# Mutating a nanobody against a STAS/SEC14 domain protein

The target was a STAS/SEC14 domain-containing protein from Gammaproteobacteria. Its binding site combined a helical face bearing acidic side chains with a neighbouring, largely hydrophobic loop.

Target sequence: MSFEQHGTYHLWCVDSVLYAELLGTWNKEAALNFSRDFKALAGQFNAPWAHLVYLEEWGLCTPDVIEVIQSLVEWCIENDLRRAAQIYSKSGLKEAFLGRMVVEEFGNFKRAVFDDPINAANWLNQQGFNASTHKPHEM

Starting nanobody: QLQLVESGGGLVQAGGSMRLSCAASGTDRLPAMGWHRQAPGKQRELVAKIGILTPYYDDSVKGRFTISRDNTKNTVYLQMNSLKVEDTAVYYCAASKRKNDPPDYWGQGTQVTVSS

This is the structural model for those sequences.
């Protein structure tokens, strides 16, 4: 039962890469559930790891969602996230919305943006993380 | 070994402003840096800290103090405005591996004295 949660997500891990697909417009409950589930998966890594996230269909958020995601990003970098590949088509509105929740680089961590999943996965592979574009929740 | 070096302390009149700086040595960045202070006869207390994205302020300084960091210089700053006599203390730079953890590293401290 997902009363109170608006928006949805899919999370999965393969090798040392944690994948996410974020869908729709989220409320705080969705962000809290996402953060909890994300940390449960990422907390199992014992070595540096990477993140690949589909953001094209992620909609607008309230300020309280932004705060939850900011805390999650800080946690990830504190817990050995090395590379984040983000997938969305750039636009002024999308960039302004996402800009409040991103870190471009910090220490050994680096972010990159792609409009094509193949290029995102290729970049992670070049960085030493075995990544693919397979989504297990789709055909 | 990380070293933290503070600068910018001294004597200032109440209502005045002062900027503290703390440079961290080394190539690795610690996610959290910040400032604690210790007044005479009191325990050291958190003043402000900044993570990778977000700051936190003790209520006693909120609106008067601003913490910021410059990752290219591995340096954290504390801008202190509208200073009060109660702000008189030794200010210590601190750093930690996680924003919500106790500090792992401390500077030697710098005296801030606010006169009436």
């Amino acid at each position: 039962m997902s009363f109170e949660q608006h928006g949805t997500y899919h999370l999965w891990c393969v090798d040392s890469v944690l994948y996410a697909e974020l869908l729709g417009t989220w409320n705080k409950e969705a962000a809290l559930n996402f953060s909890r589930d994300f940390k449960a998966l990422a907390g199992q890594f014992n070595a540096p790891w990477a993140h690949l996230v589909y953001l094209e269909e992620w909609g607008l958020c309230t300020p309280d969602v932004i705060e939850v995601i900011q805390s999650l990003v800080e946690w990830c970098i504190e817990n050995d996230l090395r590379r984040a590949a983000q997938i969305y088509s750039k636009s002024g509105l999308k960039e302004a919305f996402l800009g409040r929740m991103v870190v471009e680089e910090f220490g050994n961590f680096k972010r990159a943006v792609f409009d094509d999943p193949i290029n995102a996965a290729n970049w992670l592979n070049q960085q030493g993380f075995n990544a693919s574009t397979h989504k297990p929740h789709e055909m | 070994q990380l070293q933290l070096v503070e600068s910018g302390g001294g004597l200032v009149q109440a209502g005045g402003s002062m900027r503290l700086s703390c440079a961290a040595s080394g190539t690795d960045r610690l996610p959290a840096m910040g400032w604690h202070r210790q007044a005479p006869g009191k325990q050291r207390e958190l003043v402000a800290k900044i993570g990778i994205l977000t700051p936190y302020y003790d209520d006693s300084v909120k609106g008067r103090f601003t913490i910021s960091r410059d990752n290219t210089k591995n340096t954290v700053y504390l801008q202190m405005n509208s200073l009060k006599v109660e702000d008189t203390a030794v200010y210590y730079c601190a750093a930690s591996k996680r924003k919500n953890d106790p500090p792992d590293y401390w500077g030697q401290g710098t005296q801030v004295t606010v006169s009436s």

Residues are numbered sequentially along each chain, without an antibody numbering scheme. Nothing was measured: all structures and effects on binding were predicted by a model.

In the starting complex, the nanobody's CDR2 loop placed I52, L53 and T54 around target E74, with I52 and L53 also reaching nonpolar target residues. In CDR1, R29 rested on target F106 and P31 on target E78. CDR3 contributed R98 and K99 beside the acidic helix. Each design was made from and compared with the baseline, the best sequence up to that point. All mutations were in the nanobody.

## R29I, I52Q and L53I

With R29I, I52Q and L53I, the nanobody was expected to be a much weaker binder than the start. It could not be placed reliably on the target, so its contacts were unknown. I52 had lain against target I77, V103 and F106, where a polar glutamine may have fitted poorly, but the mutations were not tested separately.

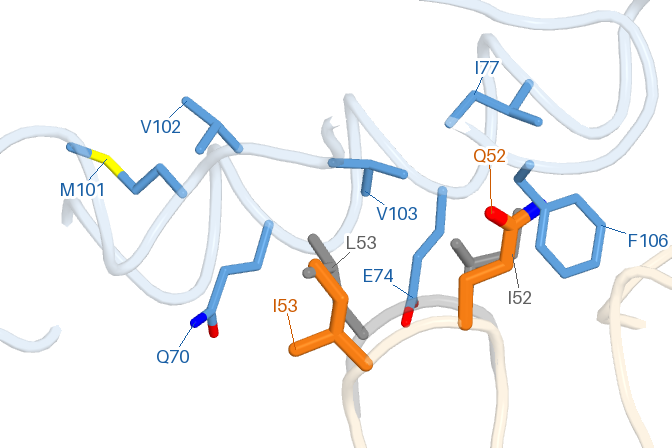
L53I and I52Q laid onto the baseline pose near target E74, I77, V103 and F106, with old side chains gray, new ones orange and target residues blue. The close-ups each come from a single predicted structure, whose polar contacts are dashed; the text follows the consensus of the predictions, so the two can differ.

## K99H

K99H alone gave a design expected to be a weaker binder. Histidine kept the backbone hydrogen bond to target E78 but lost lysine's salt bridge to target E74, while neighbouring R98 lost its contacts. Shorter and mostly uncharged, histidine was probably a poor substitute beside these carboxylates.

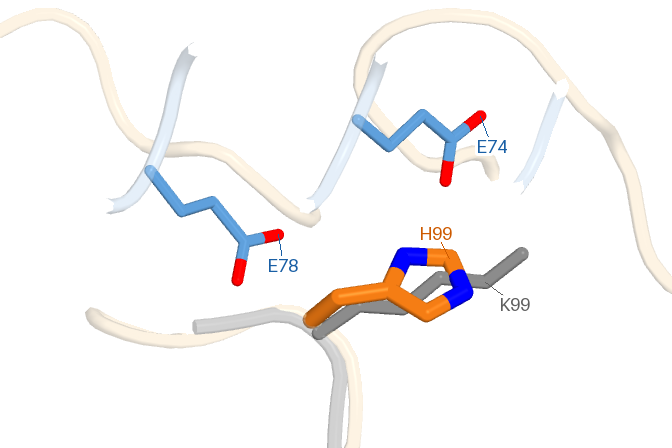
K99H beside target E74 and E78.

## R29M, I52M and R98Y

Combining R29M, I52M and R98Y was expected to make a far weaker binder. No trustworthy complex emerged to show why. The mutations touched all three CDRs, replacing the isoleucine at the target's hydrophobic patch and removing a positive charge beside target E78.

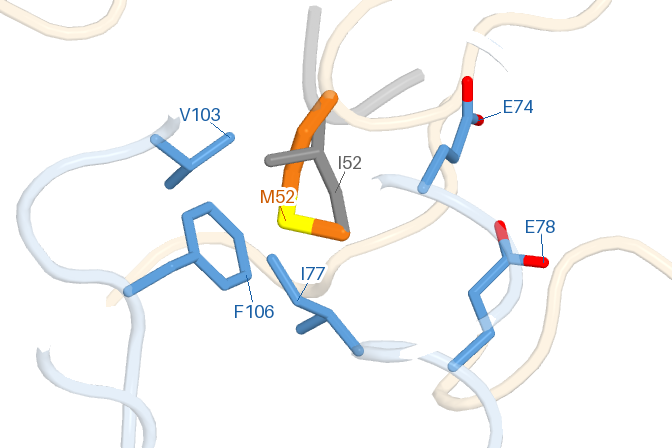
I52M among target E74, I77, E78, V103 and F106.

## R29V, G51H and R98W

The design carrying R29V, G51H and R98W was expected to be a weaker binder. V29 still met target F106, and H51 formed hydrogen bonds to target E74 and E78, where glycine had only grazed E74. However, W98 found no stable contact, and I52 lost target V103. Such losses may have outweighed the new bonds.

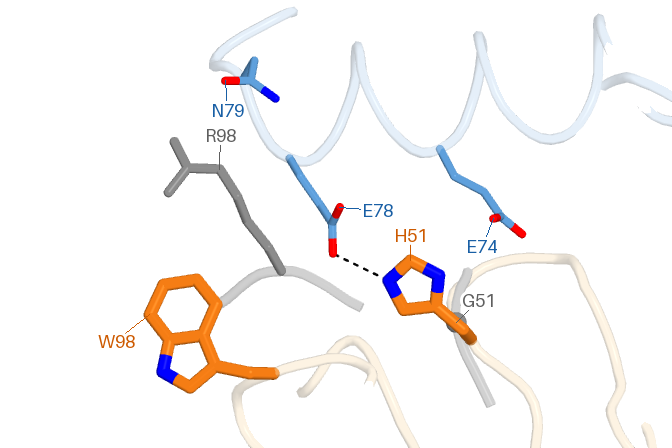
G51H and R98W with target E74, E78 and N79.

## R29G, L30P and P31V

R29G, L30P and P31V left the expected binding strength about the same, and the start remained the baseline. G29 and P30 only brushed target F106, while V31 took over proline's contact with target E78. The tolerance of glycine suggested that the R29 side chain contributed little.

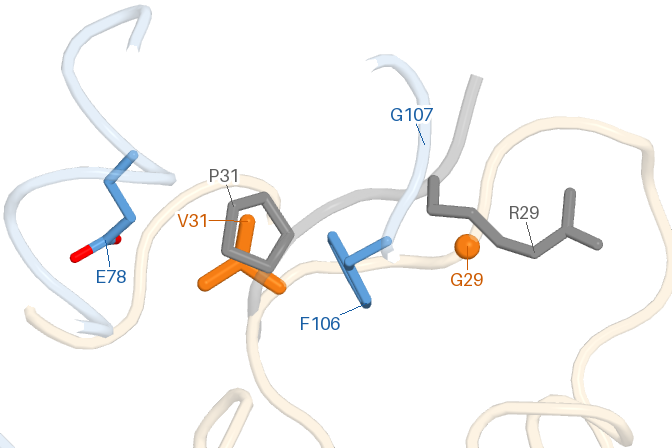
P31V and R29G near target E78, F106 and G107.

## P55T and R98K

Together, P55T and R98K were expected to give a stronger binder, and both entered the baseline. Like arginine, K98 lay against target E78 and hydrogen-bonded to target N79. Position 55 in CDR2 had no lasting target contact before or after. The contacts therefore did not explain the gain.

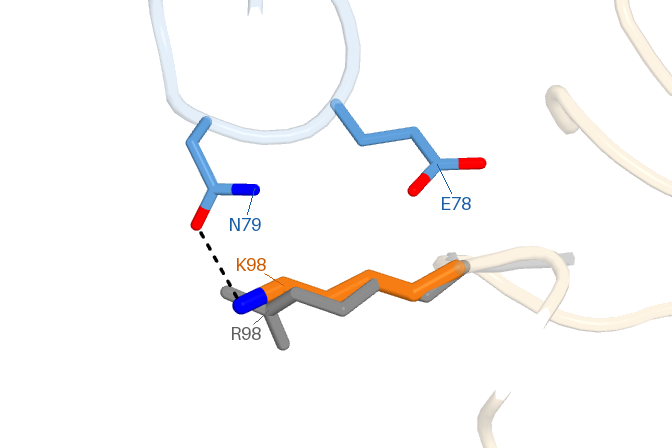
R98K beside target E78 and N79.

## R29Y

The single mutation R29Y was expected to produce a weaker binder than this new baseline. Tyrosine rested on target F106 as arginine had. Although aromatic rings often pair favourably, this pairing brought no predicted benefit, and the contacts left the decline unexplained.

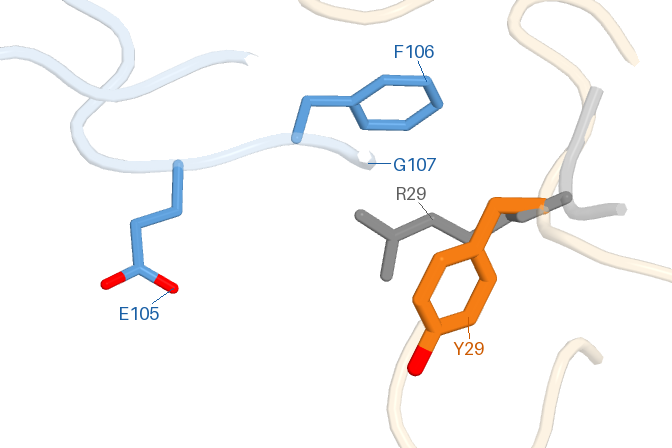
R29Y near target E105, F106 and G107.

## R29L, P31H and K98N

A design with R29L, P31H and K98N was expected to bind about as well as the baseline and was not retained. L29 and H31 kept their predecessors' partners, while N98 stayed against target E78 without the hydrogen bond to target N79. New contacts from framework residues R69 and N71 to target F106 may have compensated.

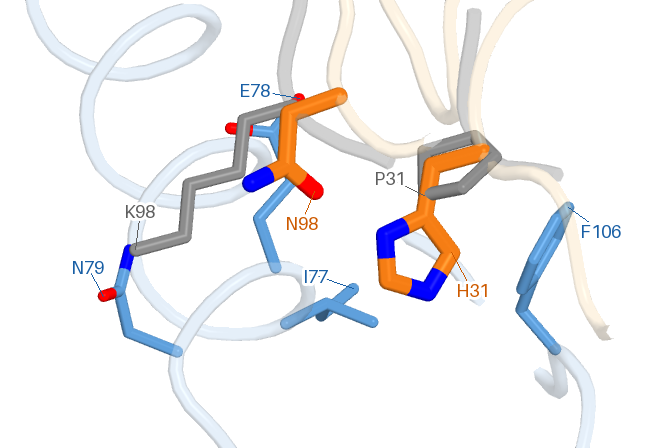
P31H and K98N with target I77, E78, N79 and F106.

## R29N, L30G and T54R

A much weaker binder was expected from R29N, L30G and T54R. Its position on the target was uncertain. T54 had fitted against target Q70 and hydrogen-bonded to target E74 through both backbone and side chain. Arginine may have been too long for that arrangement despite its complementary charge, although G30 could also have loosened CDR1.

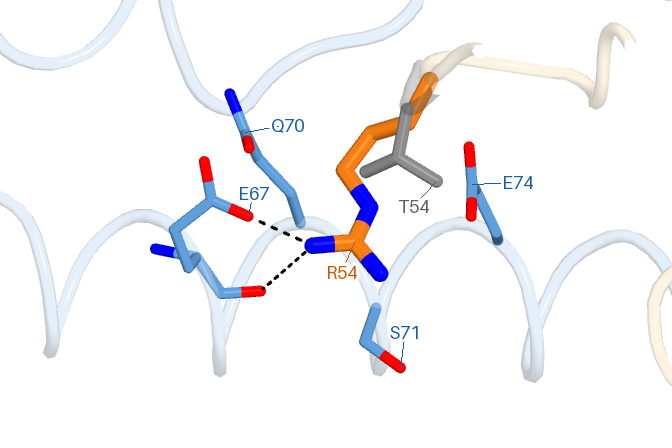
T54R near target E67, Q70, S71 and E74.

## I52L

With I52L alone, the nanobody was expected to be a stronger binder, and it became the baseline. Leucine preserved the backbone hydrogen bond to target E74 and the contacts with target I77, V103 and F106. Its neighbour L53 now also reached target M101. Moving the side-chain branch outward by one carbon apparently improved the fit without changing size or polarity.

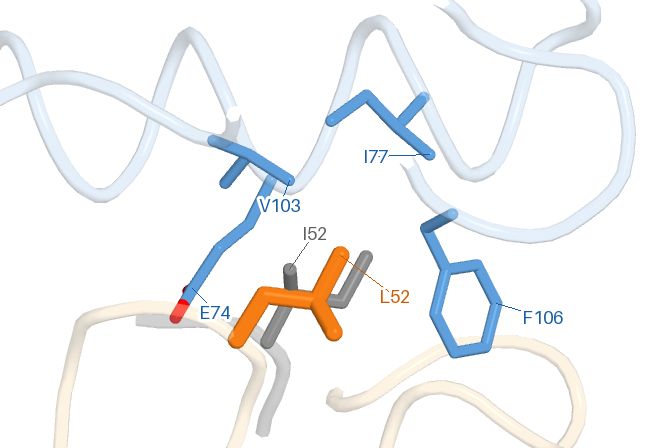
I52L among target E74, I77, V103 and F106.

## R29N, P31F and K98R

R29N, P31F and K98R yielded a design expected to be a stronger binder, and all three were carried forward. Whereas the baseline's P31 touched only target F106, F31 spanned target E74, I77, E78 and F106. R98 exchanged lysine's hydrogen bond to target N79 for a salt bridge with target E78 and a hydrogen bond to its backbone. N29 stayed on target F106. Both fuller packing and charge pairing plausibly helped, but their shares were not isolated.

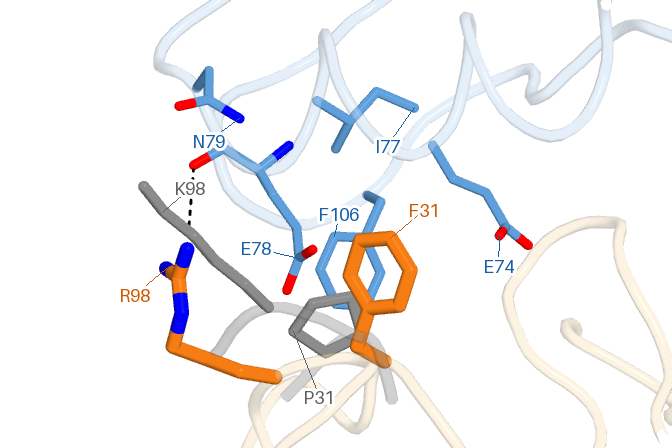
P31F and K98R with target E74, I77, E78, N79 and F106.

## L52W and L53T

The pair L52W and L53T was expected to make a far weaker binder. No dependable binding geometry was found. The leucines had covered target V73, I77, M101, V103 and F106 between them. Tryptophan may have overfilled this surface, while the smaller, polar threonine may have left part of it uncovered.

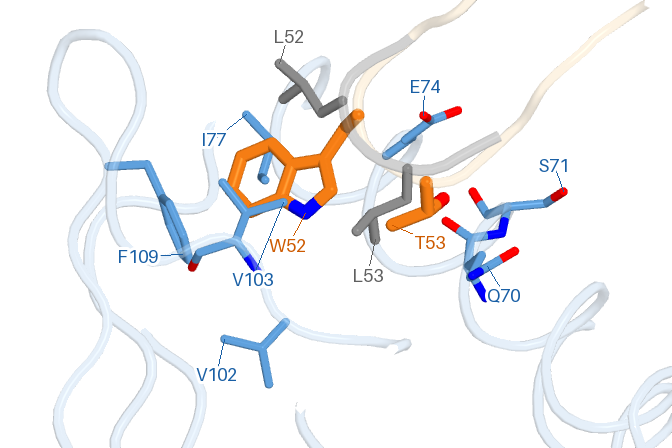
L52W and L53T laid onto the baseline pose near target Q70, E74, I77 and V103.

## F31M

After F31M, the nanobody was expected to be neither a stronger nor a weaker binder, so F31 stayed. Methionine retained contact with target E74, E78 and F106 but lost target I77. A large nonpolar side chain thus seemed sufficient here, even without a ring.

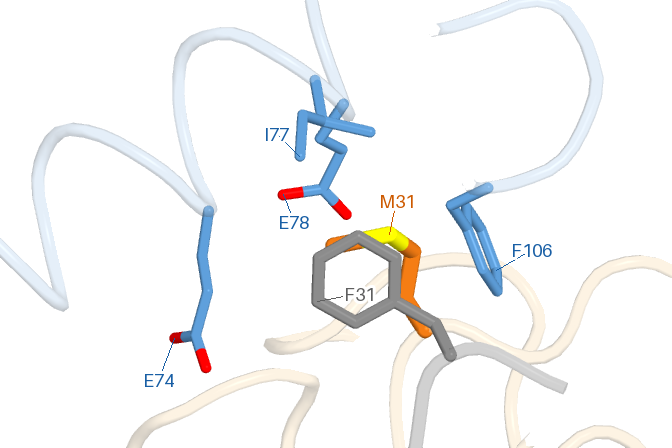
F31M among target E74, I77, E78 and F106.

## L30F and T54F

Introducing L30F and T54F was expected to give a much weaker binder. Position 30 still only skimmed target F106. F54 touched target E74 but lost threonine's hydrogen bonds to it and the contact with target Q70, and L52 also lost its backbone bond to E74. These changes pointed to the bulky ring at position 54 as the likelier cause.

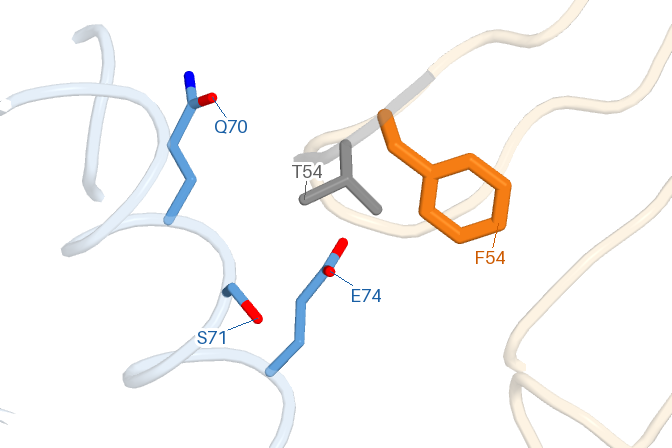
T54F beside target Q70, S71 and E74.

## F31D and R98A

With F31D and R98A, the design was expected to be a far weaker binder. Its modelled complex was too uncertain to interpret. Aspartate would replace a hydrophobic ring with negative charge near target E74 and E78, and alanine could not keep the salt bridge to E78. Repulsion and lost packing were both plausible causes.

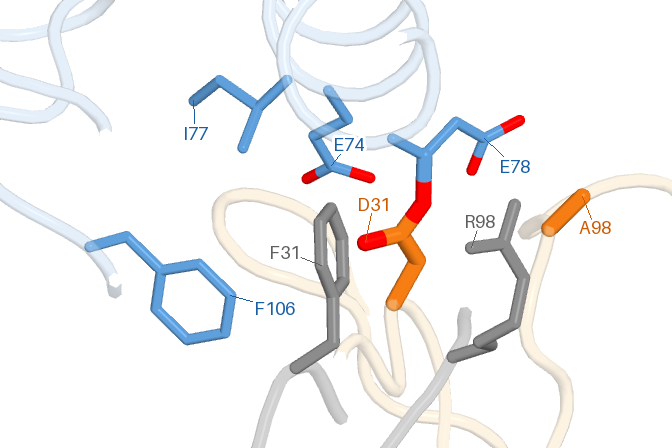
F31D and R98A with target E74, I77, E78 and F106.

## L30Y, F31P and R98K

A weaker binder was expected when L30Y, F31P and R98K were combined. Y30 remained at the fringe of the interface. P31 lacked phenylalanine's reach to target E74 and I77, and K98 traded the salt bridge with target E78 for a hydrogen bond to target N79. This supported the value of F31 and R98 together, again without separating them.

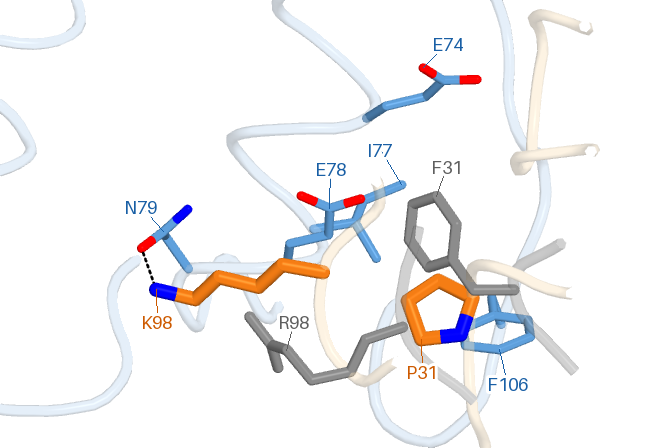
F31P and R98K near target E74, I77, E78, N79 and F106.

## L53Y, T54V and R98H

L53Y, T54V and R98H produced a design expected to be a much weaker binder. Y53 made hydrogen bonds to the backbone of target M101 and V103 in place of leucine's nonpolar contacts there. V54 lacked the hydroxyl that had bonded to target E74, H98 made no persistent contact, and K99 lost its salt bridge. The new hydrogen bonds apparently could not offset these losses.

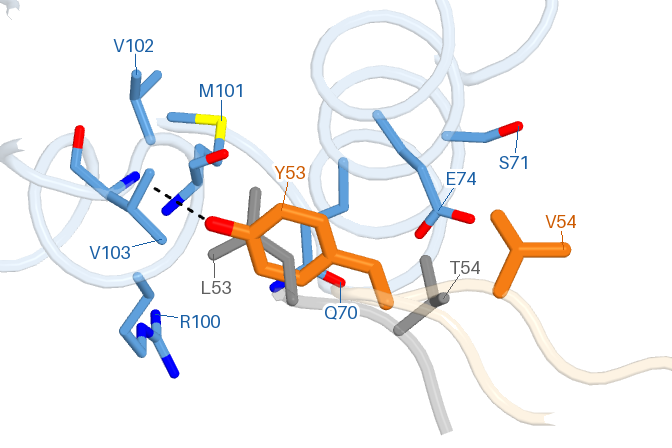
L53Y and T54V with target Q70, S71, E74, M101 and V103.

## The resulting design and the target's preferences

The best design carried R29N, P31F, I52L and P55T, with position 98 back at its original arginine. It was expected to be a far stronger binder than the start, and its interface was predicted with confidence.

Final sequence: QLQLVESGGGLVQAGGSMRLSCAASGTDNLFAMGWHRQAPGKQRELVAKIGLLTTYYDDSVKGRFTISRDNTKNTVYLQMNSLKVEDTAVYYCAASKRKNDPPDYWGQGTQVTVSS

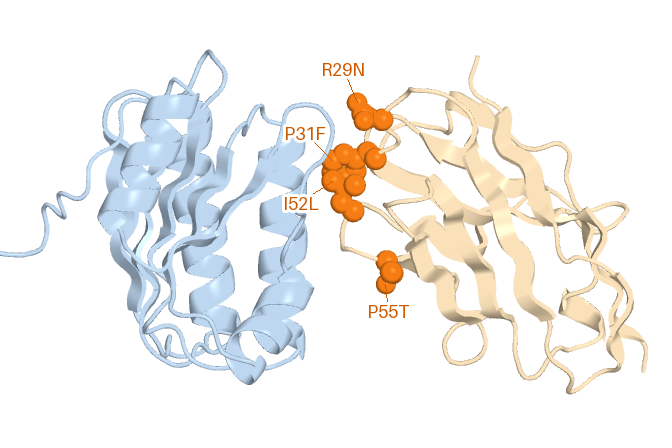
The whole final complex, with the target pale blue, the nanobody pale orange and side chains differing from the start shown as orange spheres.

The predictions favoured a binder that covered the target's hydrophobic patch while pairing with its glutamates. In CDR2, this meant leucines at 52 and 53 and a small, hydroxyl-bearing threonine at 54, all with backbone hydrogen bonds to target E74. In CDR1, phenylalanine or methionine at 31 bridged the target helix and F106. In CDR3, the preference was for positive side chains, with K99 facing target E74 and R98 facing target E78, although lysine and asparagine at 98 were tolerated in some combinations.

Positions 29 and 30 appeared less important, though tyrosine at 29 was disfavoured, as was histidine at 99. The designs predicted to be weakest included those with bulky or polar replacements at 52 and 53, loss of threonine at 54, or an acid at 31. Those warnings came from combined mutations and were therefore less certain for any single residue.